Tuning a helical minibinder against a Peronosporaceae YbeY protein

The starting design was a 67-residue minibinder that laid its second and third helices across a mostly helical surface of a YbeY/UPF0054 family metalloprotein from Peronosporaceae.

Target sequence, possibly a single domain: MVQVSKALAGTRAALSPRALLKLQAQVQAMVRCLNCPGGPWDVGVMLTTDDHVQKLNRKFRKKDKPTDTLSFPFHKVRAPGRFPRVKTKEERYLGDIYISPAYVRRQCEDPELEEVTTLEERLPVLMAHGLCHLMG

Starting binder: MSLKERIRRAVEARGRRIAEAVGPAFGRAYVRFMRRLLRRIDEGDEEELRKAEREAYLQARLLLALR

A model of the two together, with the target as the first chain:
Amino acid sequence: MVQVSKALAGTRAALSPRALLKLQAQVQAMVRCLNCPGGPWDVGVMLTTDDHVQKLNRKFRKKDKPTDTLSFPFHKVRAPGRFPRVKTKEERYLGDIYISPAYVRRQCEDPELEEVTTLEERLPVLMAHGLCHLMG
Amino acid sequence: MSLKERIRRAVEARGRRIAEAVGPAFGRAYVRFMRRLLRRIDEGDEEELRKAEREAYLQARLLLALR
């Protein structure tokens, strides 16, 4: 499920409702592609601020700076892609992915880029990256 | 040919497949992401290169699911 921090409302980092629905559908398609055991699994995705990502990065990575994305697995995966069979729907959860759309937008606006990409085109690539990290 | 260069070539080939199947901008975003990730890995760090190789494969598979 994709959630958006209220702090993004009305900023240049906000996504339109249409873009959010599209991203949600893209995330769901990717998770289904993973073929996790026991039924459909979910992932927490939070589109949030540079400040929030920086706080997470400082607390959990000991780096006091923003970044584009951080991923936090729900399960301790002992081998890459080997998720446990779990008993409840609530346990069919990959973990959480935090993304700063403001950071990603600045990457898209980098004058050293040879190719123009949009926030909407970059987010699915970051989501695929985040899912790779959740799988261990 | 080194492991790192082999991975780089595979990334470029997958980027072309993503561009054709999903869209040119997605192919470019994938290749740029993976090149940046690979750049940070030393040539002799085989464990990290194998992790990057697995990510290059899986990320492409996930992006191709968006067809």

On helix 3, binder L62 sat among target M30, C33, L34, A128 and L131, while binder L63 covered target P124, V125 and A128. Helix 2 added F26 and F33 to this largely nonpolar interface. Structures and outcomes here were all computed, not measured, with each edit's effect inferred from the predicted interface. Each variant was built on the best design so far, called the parent.

F33->L with L66->N was predicted to be deleterious. F33 had lain against target V125, L126 and H129, whereas leucine reached only H129. Near the end of helix 3, N66 kept target Q26 but lost M30. Reduced nonpolar contact may have contributed, though the edits could not be separated.

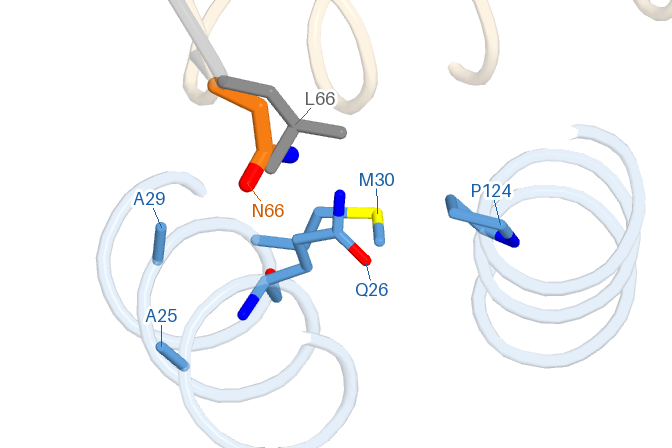
L66->N near target Q26, A29 and M30, with the old side chain gray, the new one orange and target residues blue. Dashes in these pictures mark polar contacts in a single prediction; only those that persist from model to model count as bonds in the text.

Combining F26->K, R36->Y and A65->I weakened the modelled interaction. Lysine gave up the ring's contacts with target E121 and P124 and put a positive charge near target K22, a plausible penalty. Y36 removed a like-charge pairing with target R122, and I65 spread from target C33 onto A29 and M30, but these apparent gains did not rescue the variant.

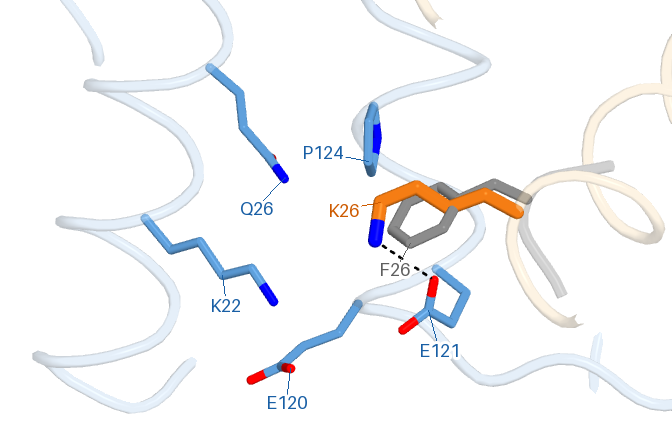
F26->K beside target K22, E121 and P124.

The modelled interaction got weaker with F33->R and E55->R. R33 formed a salt bridge with target D68 and stayed on H129, but left V125 and L126. Binder E55 had hydrogen-bonded to target H129 and rested on C132, a region that R55 only grazed. The new ion pair apparently could not repay those losses.

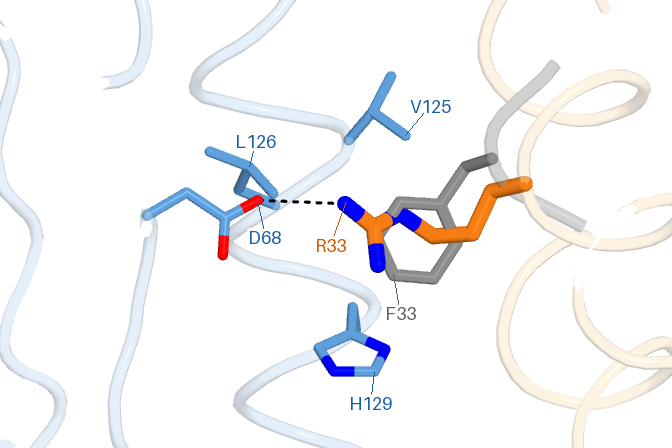
F33->R with target D68, V125, L126 and H129.

E55->Q plus L58->K was predicted to be deleterious. Glutamine preserved the hydrogen bond to target H129, while K58 kept target M135 but lost C132. Either removing the acid or putting a charge into a nonpolar contact could have been responsible.

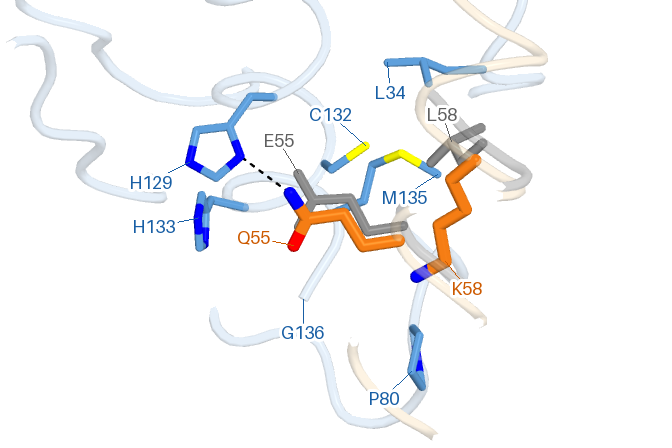
L58->K and E55->Q near target H129, C132 and M135.

Y30->H together with E55->A gave a weaker modelled interaction. Binder position 30 only brushed target V125 with either ring. The clearer change was at 55, where alanine could not hydrogen-bond to target H129 and scarcely reached C132, suggesting that it was too short for the site.

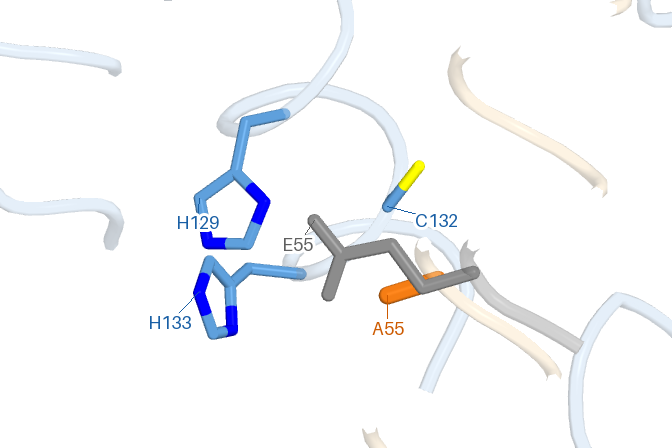
E55->A facing target H129, C132 and H133.

The variant carrying R32->F and A65->R was predicted to be strongly deleterious. F32 stayed on target L113 and removed a like-charge approach to R122, and R65 still met target C33. However, binder R61, L63 and L66 lost packing against target C33, P124 and M30, respectively. A bulky residue at 65 may have disturbed helix 3, but the contacts did not explain so large a drop.

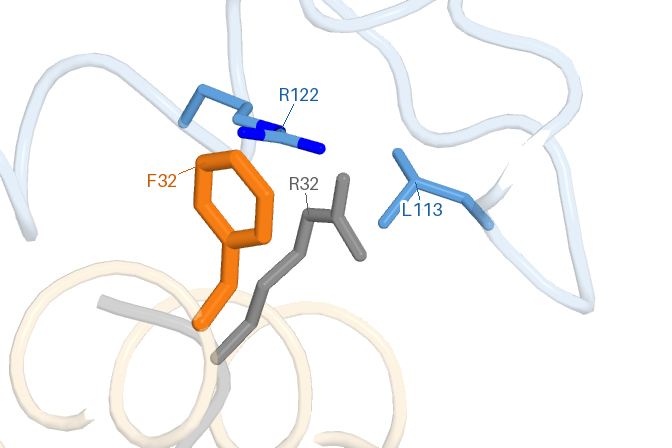
R32->F beside target L113 and R122.

F33->L, Y57->R and R61->K together were predicted to be neutral, and the parent was kept. L33 again lost target V125 and L126, K61 stayed on target C33, and position 57 had no stable contact either way. Binder L37 and Q59 picked up target H129, perhaps compensating. Binder L63 and L66 also lost target P124 and M30, respectively, so neither those contacts nor the ring at 33 seemed indispensable.

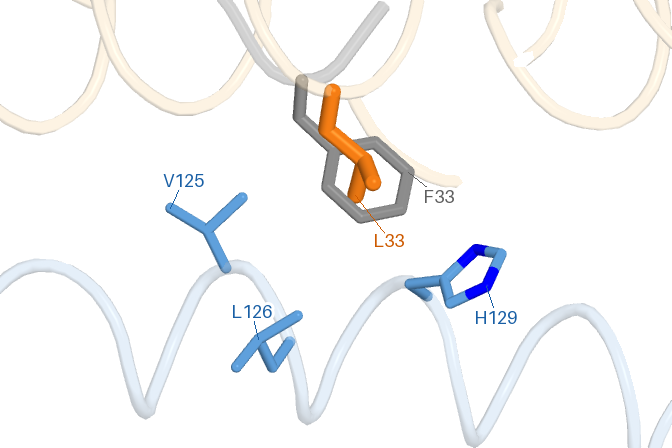
F33->L against target V125, L126 and H129.

With R28->K, R36->N and L62->G, the modelled interaction got much weaker. The binder could no longer be placed reliably, leaving no new contacts to read. In the parent, R28 had formed a salt bridge with target E115, and L62 had filled the hydrophobic patch around target M30 and L131. Glycine removes that side chain and tends to destabilize helices, making it the likeliest culprit.

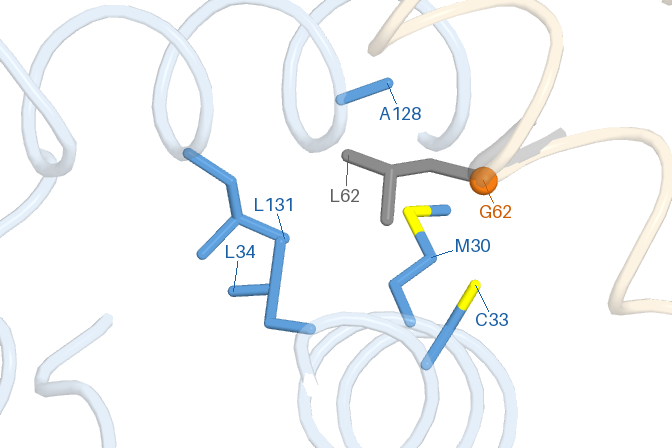
L62->G laid onto the parent's pose, among target M30, C33, L34, A128 and L131.

Q59->L paired with A65->G was predicted to be deleterious. L59 extended from target A128 onto H129 and C132, but G65 hardly touched target C33, and binder R61 and L62 lost their packing there too. Glycine may have loosened this end of helix 3 by more than the leucine could offset.

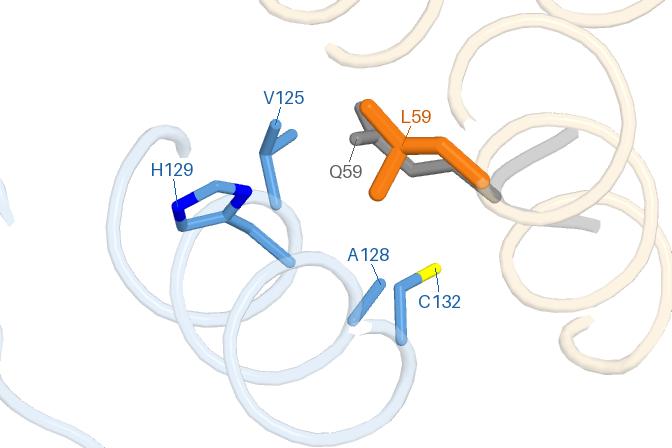
Q59->L near target A128, H129 and C132.

A25->V and L62->E sharply weakened the modelled interaction, and no trustworthy pose emerged. Binder A25 had touched target E121, where valine might fit poorly. The stronger suspect was E62, since burying a carboxylate among the nonpolar residues that had surrounded the leucine would be costly.

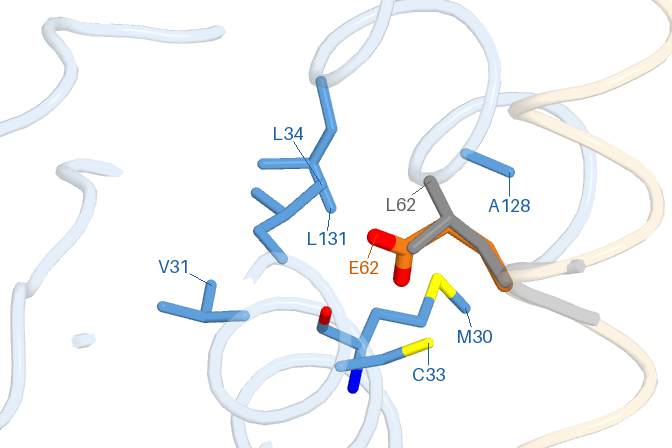
L62->E superimposed on the parent's pose, with target M30, C33, L34, A128 and L131.

The combination of L37->Y, E55->Q and A65->M was predicted to be strongly deleterious. Y37 just reached target H133, where leucine had made no lasting contact, and M65 touched only target C33, as alanine had. Q55 remained on target C132 but this time lacked the hydrogen bond to H129. These modest changes did not readily account for the size of the effect.

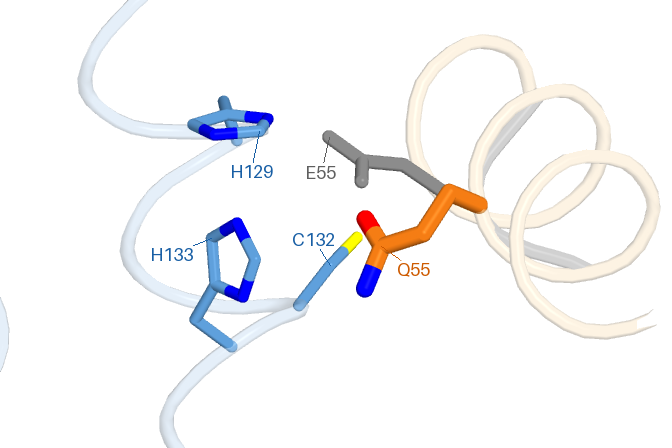
E55->Q beside target H129, C132 and H133.

The combination of R9->E, R14->Y and L64->I was predicted to be beneficial, and it became the parent. Positions 9 and 14 lay on helix 1 and position 64 on helix 3, and none held a steady target contact before or after. Binder A29 and L58 even lost target V125 and M135, respectively, so the contacts offered no explanation. An effect on the binder's own fold or overall charge was possible.

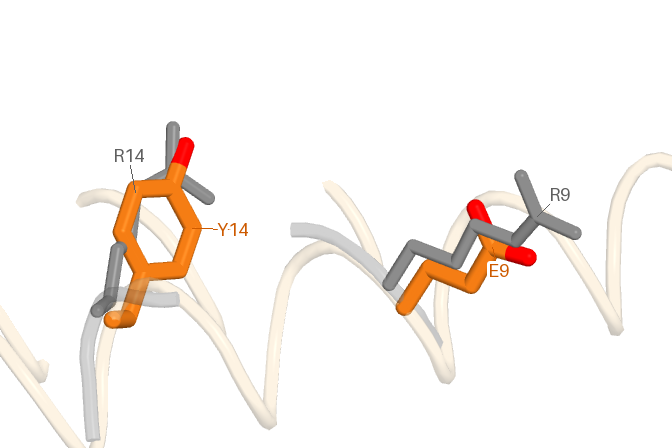
R9->E and R14->Y, with no target residue near enough to draw.

On this new parent, Y30->L with Q59->D made the modelled interaction much weaker. The binder's placement became uncertain. Q59 had rested on target A128, where a short, charged aspartate might be hard to bury. Y30 had only skimmed target V125, but it could have supported the binder's own helices.

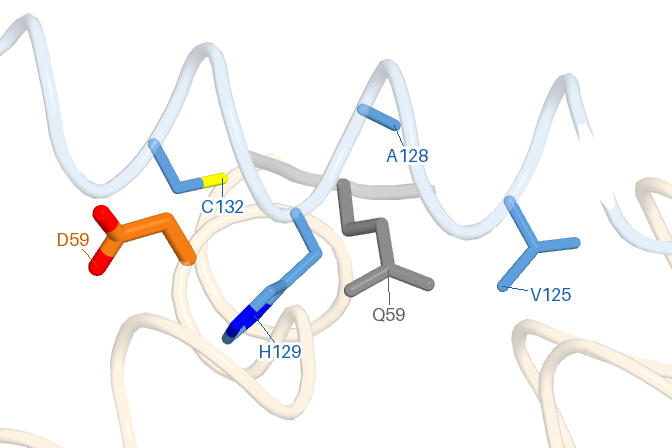
Q59->D laid onto the parent's pose, near target V125, A128, H129 and C132.

F33->Y and E55->S were predicted to be deleterious as a pair. Tyrosine retained the ring's contacts and added a hydrogen bond to target H129, as did binder Q59. Serine, however, lost the glutamate's bond to that histidine and most of its contact with target C132. Hydrogen bonds from elsewhere apparently did not substitute for E55.

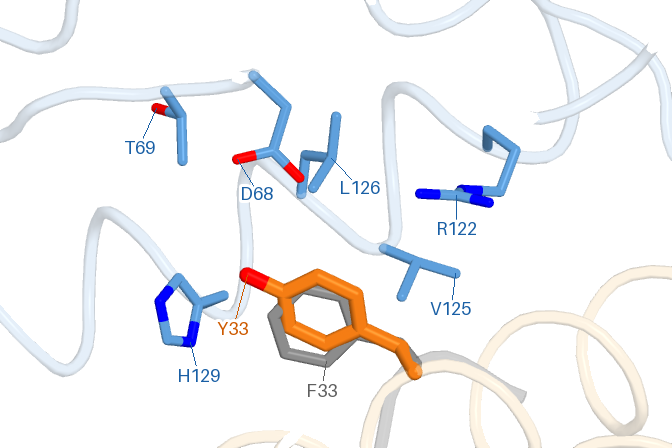
F33->Y with target V125, L126 and H129.

A much weaker modelled interaction followed R28->M, Y30->L and L66->F, with no dependable pose to inspect. Methionine could not keep the salt bridge to target E115, and phenylalanine may have crowded target Q26 and M30. Y30->L had now appeared in two variants that could not be placed, which made it suspect without isolating it.

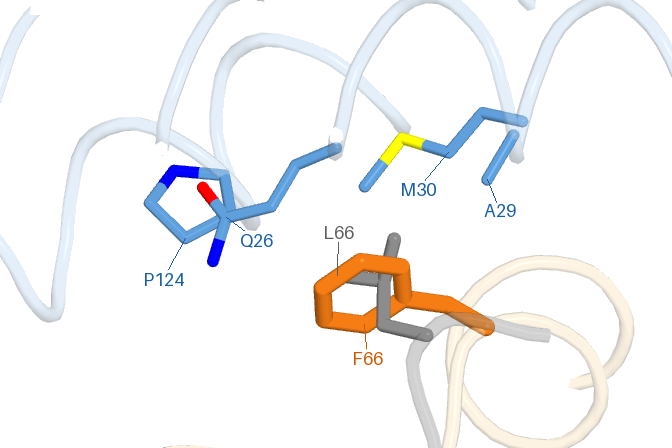
L66->F near target Q26, A29, M30 and P124.

F26->L with Y57->E strengthened the modelled interaction, and both edits were kept. L26 held on to target P124 while giving up E121, so a smaller hydrophobe seemed sufficient beside the proline. Position 57 still had no steady partner. Binder Q59 gained target H129, and binder R61 lost its hydrogen bond to the backbone of target C33. These shifts did not reveal which edit helped.

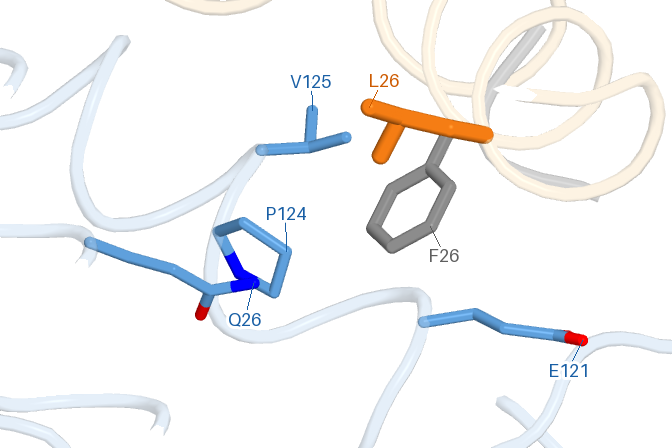
F26->L beside target E121, P124 and V125.

That variant was the best overall, carrying R9->E, R14->Y, F26->L, Y57->E and L64->I. Its interface was confidently predicted, and its modelled interaction was much stronger than the starting design's.

Final binder: MSLKERIREAVEAYGRRIAEAVGPALGRAYVRFMRRLLRRIDEGDEEELRKAEREAELQARLLIALR

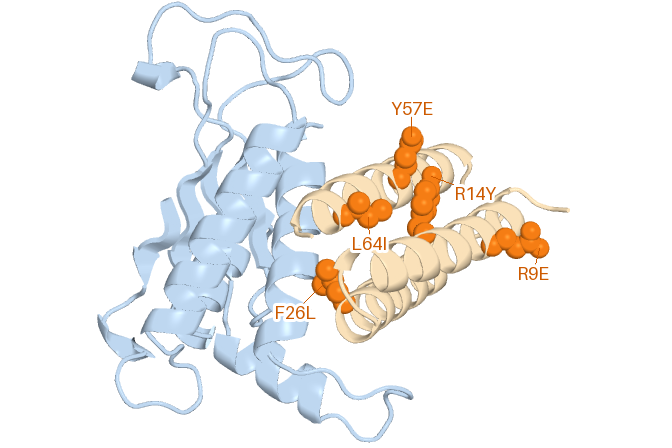
The final complex, with the target pale blue, the binder pale orange and side chains that differ from the start as orange spheres.

Overall, the predictions favored a nonpolar face on helix 3, with binder L62 in the patch formed by target M30, C33, L34, A128 and L131, flanked by binder L58 and L63. On helix 2, they favored leucine at 26 against target P124 and a hydrophobe at 33 against target H129, where phenylalanine was retained and leucine was tolerated in one combination. They also favored keeping binder E55 hydrogen-bonded to target H129, binder Q59 on target A128 and the small binder A65 against target C33. Every variant that replaced one of those three fared worse, although always alongside other edits.

The predictions argued against glycine or an acid at binder position 62, aspartate at 59, positive charges at 26, 33, 55, 58 or 65, and replacing Y30. Extra contacts alone were a poor guide. The favored designs kept the central interface residues and changed mostly positions that made no steady contact with the target.